The target is an antibiotic biosynthesis monooxygenase from Acetobacteraceae.

Target sequence: MTAHSASANAPYRIFAEFETSEESFGPFLDLCRYDARESRQEEPGCLDFTVLVPEGERNVIVLFEVYRDKAAFEAHRNTPHFVKFARGGADMNVITRTVRPLLGPEAATH

Starting binder sequence: QSALELLKEYASRAQLEMLESMLQNVPEMAKEAGPDDPAAQKKIETAREAFLEILEAFVRNALRRRRRRRRRRQ

Structure prediction before any mutation:
Amino acid sequence: MTAHSASANAPYRIFAEFETSEESFGPFLDLCRYDARESRQEEPGCLDFTVLVPEGERNVIVLFEVYRDKAAFEAHRNTPHFVKFARGGADMNVITRTVRPLLGPEAATH
Amino acid sequence: QSALELLKEYASRAQLEMLESMLQNVPEMAKEAGPDDPAAQKKIETAREAFLEILEAFVRNALRRRRRRRRRRQ
Repeated sequence: MTAHSASANAPYRIFAEFETSEESFGPFLDLCRYDARESRQEEPGCLDFTVLVPEGERNVIVLFEVYRDKAAFEAHRNTPHFVKFARGGADMNVITRTVRPLLGPEAATH
Repeated sequence: QSALELLKEYASRAQLEMLESMLQNVPEMAKEAGPDDPAAQKKIETAREAFLEILEAFVRNALRRRRRRRRRRQ
């Protein structure tokens, strides 16, 4: 049986959801797109970074992020583009609804 | 009022969770780095700088929240 380290290489995924005002939606969407673009271009550990909006809801932005592993996600938080994203979000009073790590289905044995 | 007390009272749960996660990551990086590994030491310094820049922004945000709350009470 060789399952003892099977999840060591599983991608580390983030689902994040933010609320904006009417006025900050456009500028914050731009900041999210900047963070996505820089992450995909500058971080070898960023496998995907998608900016989405929920159907039927205004002033909400969703990010779906895929990293090689948890360490790659932690490295992302140390980048200049993440710092700009986090500072800009705070300066615009953007509300974070969630930042939720997601696991592969094999971790759901409980 | 210290920065920690201000943040506990006025920062969002998500802001506190981010700061706590970043703060915990620096000692973990240091455990894996040797003192004679300049690239690892630079990464640790970068992580500390990122944490402090974000902390400063969240403190400013918390001060604005405190000021708005105090104005409404007066």

All structures and outcomes described here were computed rather than measured, so every statement about binding is a prediction.

The first variant, A47S+E53M, was predicted to bind far more weakly than the starting design. In the binder's third helix, A47 had grazed target N78, while E53 had rested against target V83 and formed a salt bridge with R87. Methionine cannot supply that charge pairing, but the variant could not be placed reliably on the target, and the effects of the two mutations could not be separated.

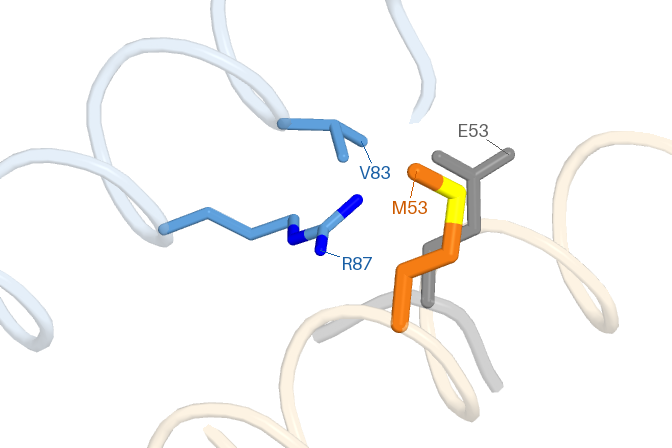
E53M beside target V83 and R87, with the old side chain in gray, the new one in orange and the target's residues in blue. Here and below, any dashes link polar atoms that lie close in one sampled model; some don't hold up in repeat predictions, and the text doesn't count them.

A47I alone was predicted to destabilize the complex severely. The alanine had only brushed target N78, yet with isoleucine no dependable binding geometry emerged. A bulky, branched side chain may not fit here, although so slight an original contact offered little explanation.

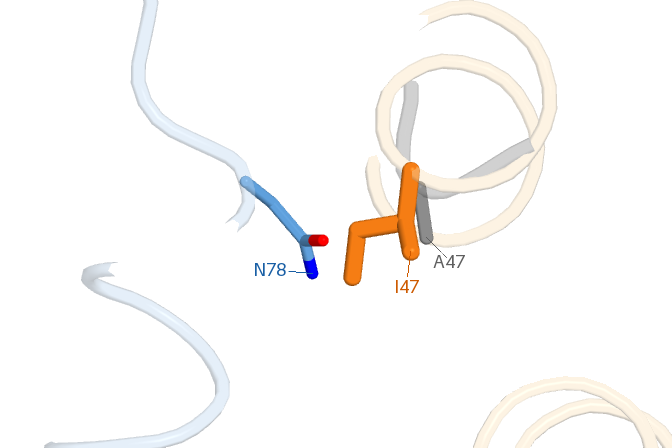
A47I near target N78, with the variant superimposed on the earlier design's pose.

With S21D, predicted binding was improved. Serine in the binder's second helix had scarcely reached target R77, whereas aspartate formed a salt bridge with it. Placing a carboxylate beside the positively charged arginine was the likely source of the gain, and this variant became the best design so far.

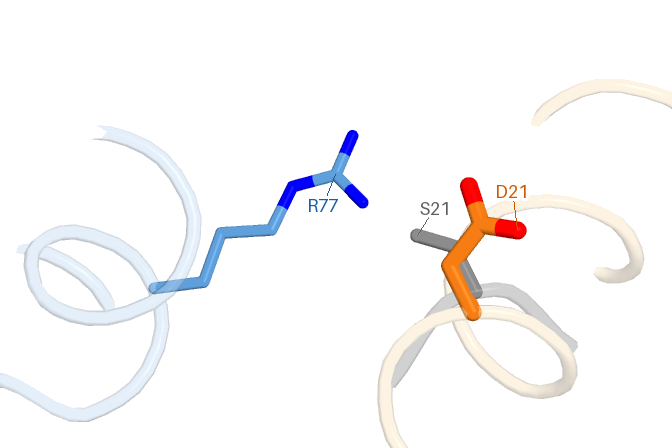
S21D and target R77.

M18L left predicted binding essentially unchanged. Binder M18, also in the second helix, had lain against target F82, and leucine contacted both F82 and R77. Either hydrophobic side chain appeared able to cover the aromatic ring, and methionine was retained.

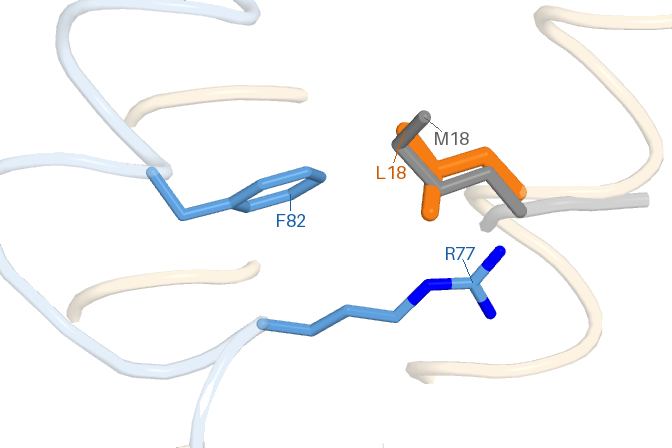
M18L with target R77 and F82.

A50L was expected to hurt binding greatly. The methyl group of A50, in the binder's third helix, had sat against target N78, and the leucine variant yielded no reliable complex. The helix probably approached the target too closely here to accommodate the larger side chain.

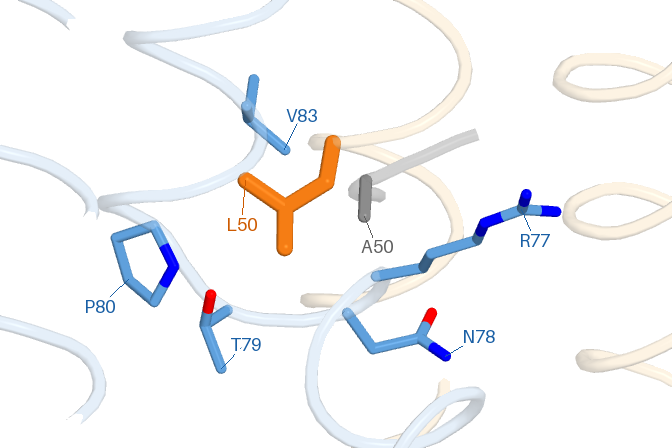
A50L among target R77, N78, T79, P80 and V83.

For M18Q+I54V, predicted binding was much weaker. Binder M18 had contacted target F82, and I54 had reached from the third helix to target F82, V83 and A86. The mutations made one of these hydrophobic side chains polar and shortened the other, and the resulting pose was uncertain. Poorer coverage of F82 was a plausible cause, though this variant could not assign it to either mutation.

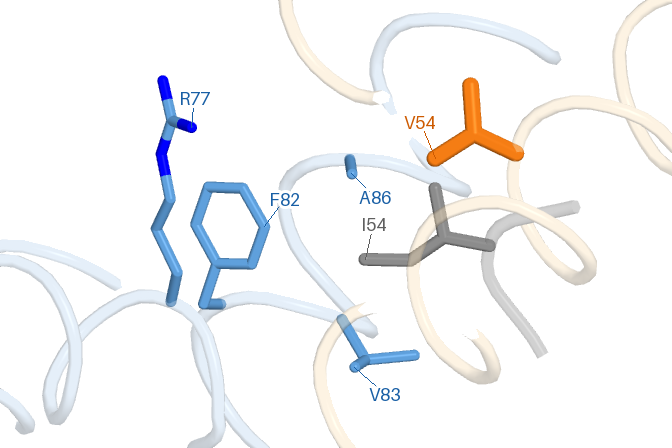
I54V facing target R77, F82, V83 and A86.

M18K+R64L was predicted to destabilize the complex strongly. Lysine put a positive charge at the binder position that had met target F82, near the positive R77. Leucine replaced binder R64, whose hydrogen bond to the backbone of target A90 a hydrocarbon side chain could not reproduce. Either change might have been costly, and the model gave no trustworthy arrangement in which to distinguish them.

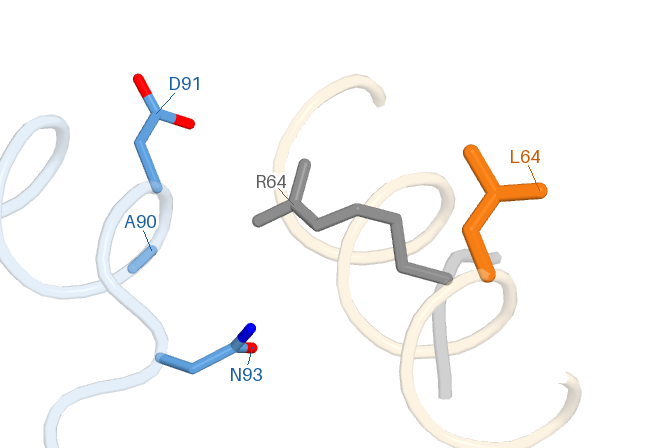
R64L near target A90, D91 and N93, with the variant overlaid on the earlier design's pose.

I54V+N61M was predicted to stabilize the complex. Binder V54 kept contact with target V83 and A86 but no longer reached F82. Further along the third helix, M61 still lay against target A90, without the hydrogen bonds that N61 had made to the A90 backbone and N93. Elsewhere, binder S12 gained a hydrogen bond to the backbone of target T96, while binder A14 and Q15 settled against target T98 and T96, respectively.

The gain may therefore have come from a shift that seated the binder better on the target's strand, although neither mutation could be credited alone. Both were carried forward. Since valine was tolerated here, M18Q became the likelier cause of the earlier loss with M18Q+I54V.

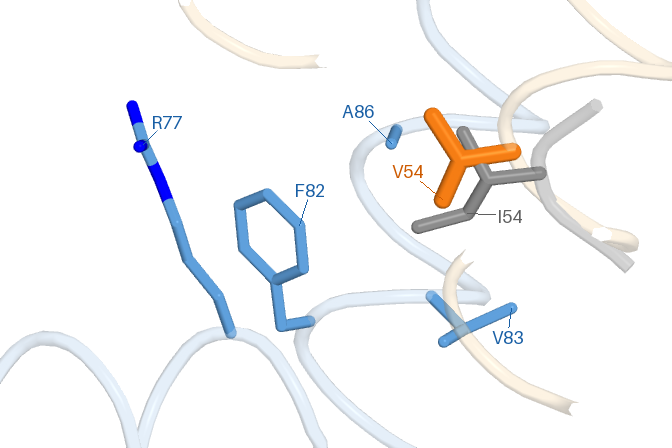
I54V with target R77, F82, V83 and A86.

F58S sharply reduced predicted binding. The phenylalanine, in the binder's third helix, had pressed against target A90, which serine hardly reached. Binder Q15 and N25 also lost their packing against target T96 and E74, and binder R65 lost a hydrogen bond to the backbone of target V94. Such scattered losses suggested that the large ring helped hold the whole binder in position.

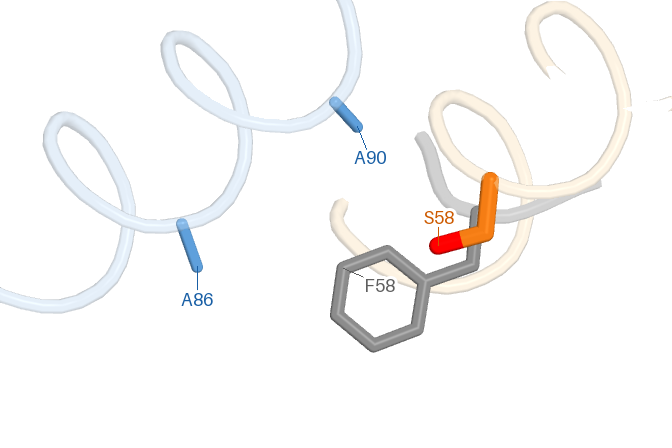
F58S opposite target A86 and A90.

With T46L+M61I, predicted binding was far weaker. Binder T46 had been at the fringe of target N78, and M61 had rested on target A90, but the variant had no well-defined placement. Leucine may have added unwelcome bulk near N78, or the branched isoleucine may have fitted A90 less well than flexible methionine.

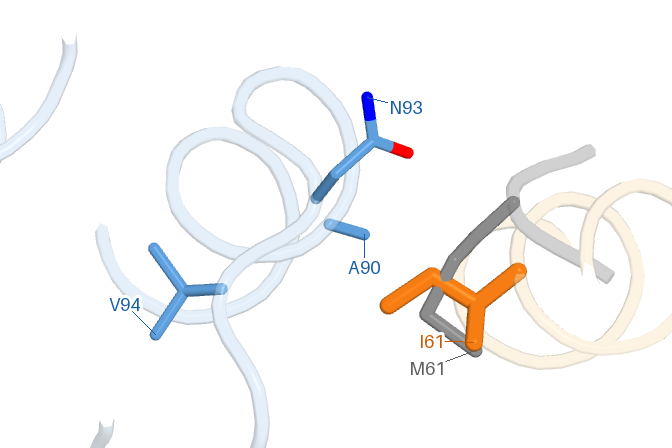
M61I near target A90, N93 and V94.

S12P+A50E was expected to hurt binding substantially. S12, in a binder loop, had formed a hydrogen bond to the backbone of target T96, whereas proline, which has no hydrogen bond donor, only skimmed I95 and T96. Binder E50 contacted target V83 instead of N78. Binder M61 and R64 gained contacts with target N93, but R65 lost its hydrogen bonds to target N93 and V94, and Q15 left target T96. The result was consistent with limited room at position 50, though the proline could equally have been responsible.

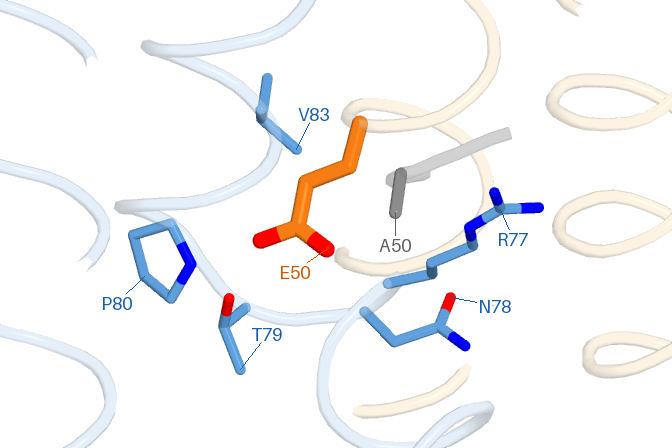
A50E among target R77, N78, T79, P80 and V83.

R60S made no appreciable difference to predicted binding. The arginine, in the binder's third helix, had stood near the similarly charged target R87, while serine made no lasting contact. Binder E53 also gained a backbone hydrogen bond with target R87. Removing the like charge evidently offered little net benefit, and R60 was kept.

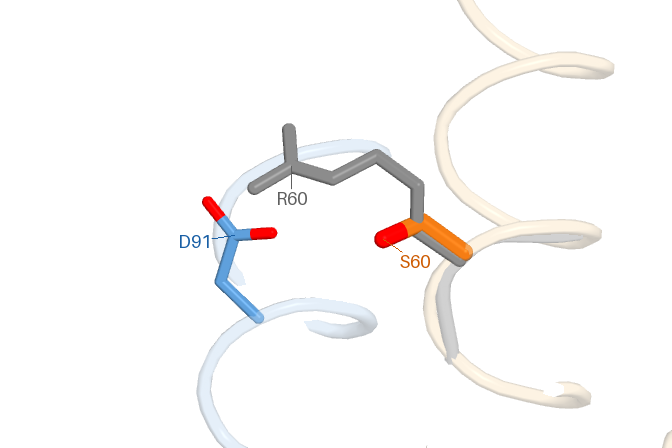
R60S and target D91.

A14H+A57W was predicted to destabilize the complex markedly. Binder A14, in the second helix, had fitted against target T96 and T98, and A57, in the third, against target R87. Both small side chains became rings, and no convincing complex was obtained. Crowding at one or both sites was the simplest interpretation.

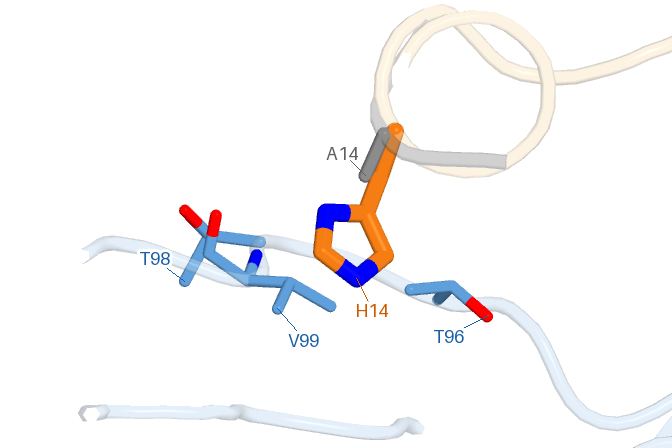
A14H near target T96, T98 and V99, with the variant placed on the earlier design's pose.

For Q15D+P27R, predicted binding was stronger. In the binder's second helix, Q15 had simply leaned on target T96, whereas D15 formed a hydrogen bond with it, a pairing that suits a carboxylate and a threonine. Neither proline nor arginine at binder position 27 had a steady contact with the target, but replacing proline may have made the helix more regular. Binder E53 gained a backbone hydrogen bond with target R87, and binder E28 came near the similarly charged target E74. The individual contributions remained unresolved, and both mutations entered the best design so far.

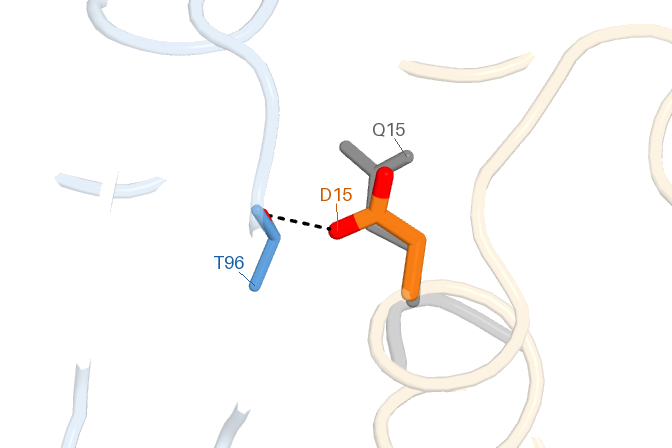
Q15D and target T96.

Predicted binding was effectively unchanged by R60N. Like serine before it, asparagine removed the positive charge near target R87 and found no stable partner of its own. This supported the view that binder position 60 contributed little, and the mutation was not adopted.

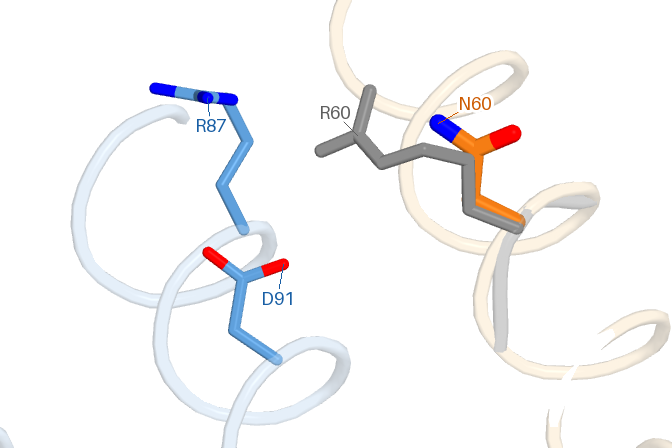
R60N with target R87 and D91.

M18D+R65H greatly reduced predicted binding. Binder M18 had covered target R77 and F82, whereas aspartate formed a salt bridge with R77 and gave up F82. Binder R65, in the third helix, had made hydrogen bonds to target N93 and the V94 backbone, and the shorter histidine kept no steady contact. The links from binder S12 to target T96 and from binder F58 to target A86 also disappeared. The new salt bridge apparently could not offset these losses, whichever mutation mattered more.

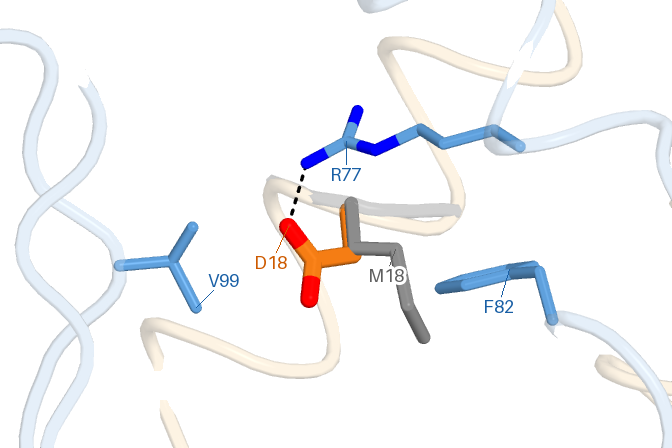
M18D beside target R77, F82 and V99.

With A57G, predicted binding stayed about the same. Binder A57 had sat against target R87, and glycine made only glancing contact with R87 and A90. The methyl group thus seemed dispensable, but its removal brought no advantage and alanine remained.

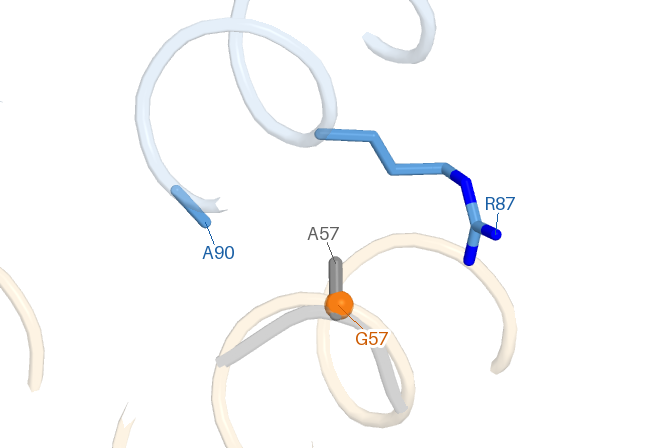
A57G near target R87 and A90.

N25R+M61N was expected neither to help nor to hurt. Binder N25, in the second helix, had formed hydrogen bonds with target E74 and N78, while arginine only lay against E74, without a salt bridge. Restoring binder N61 preserved contact with target A90 and recovered the hydrogen bond to N93. Binder E28 no longer sat close to target E74, and binder R65 lost its bond to the backbone of target V94. Gains and losses may have cancelled, and neither mutation was kept.

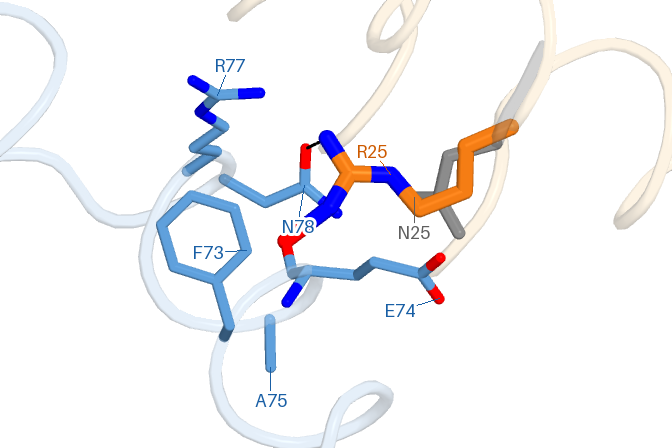
N25R among target F73, E74, A75, R77 and N78.

E53D left predicted binding much as it was. Aspartate preserved the backbone hydrogen bond between binder position 53 and target R87, but lost the glutamate's contact with target V83. That contact appeared to matter little when the negative charge was conserved, and E53 was retained.

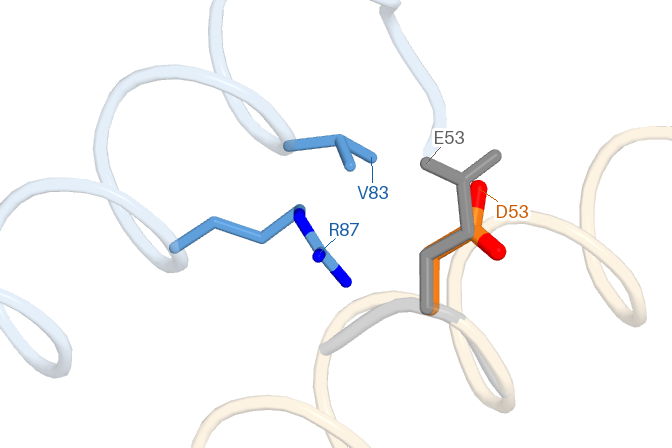
E53D with target V83 and R87.

The best design overall carried Q15D+S21D+P27R+I54V+N61M. Its interface was modelled with confidence, and its predicted binding was far stronger than that of the starting design.

Final binder sequence: QSALELLKEYASRADLEMLEDMLQNVREMAKEAGPDDPAAQKKIETAREAFLEVLEAFVRMALRRRRRRRRRRQ

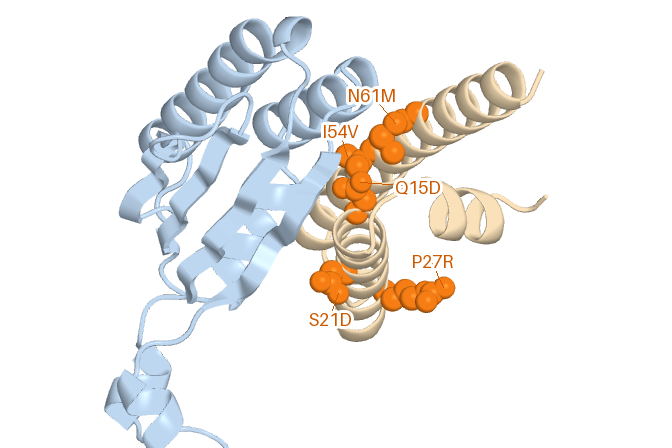
The final complex, with the target in pale blue, the binder in pale orange and the side chains that differ from the start as orange spheres.

Taken together, the predictions favored a hydrophobic centre with polar contacts around it. Binder M18 and M22 covered target R77 and F82, while V54, F58 and M61 lay along target V83, A86 and A90. Position 18 accepted methionine or leucine, and position 58 favored its large ring over serine. Valine sufficed at position 54, and asparagine appeared a workable alternative at 61.

Around this centre, the favored design used binder S12 and D15 for hydrogen bonds to target T96, N25 for target E74 and N78, and the long R64 and R65 for the target's A90, N93 and V94. Acidic binder residues suited the target's arginines: E53 and E56 lay beside R87, and aspartate was favored at position 21, although its salt bridge to R77 was not among the steady contacts of the final model. Position 60 tolerated each substitution tried.

The predictions argued most directly against bulky side chains at binder positions 47 and 50 and against a small polar one at 58. With less certainty, because the mutations came in pairs, they also disfavored polar or charged residues at 18, rings at 14 or 57, proline at 12, leucine at 46 or isoleucine at 61, loss of the acid at 53, and loss of the arginines at 64 and 65.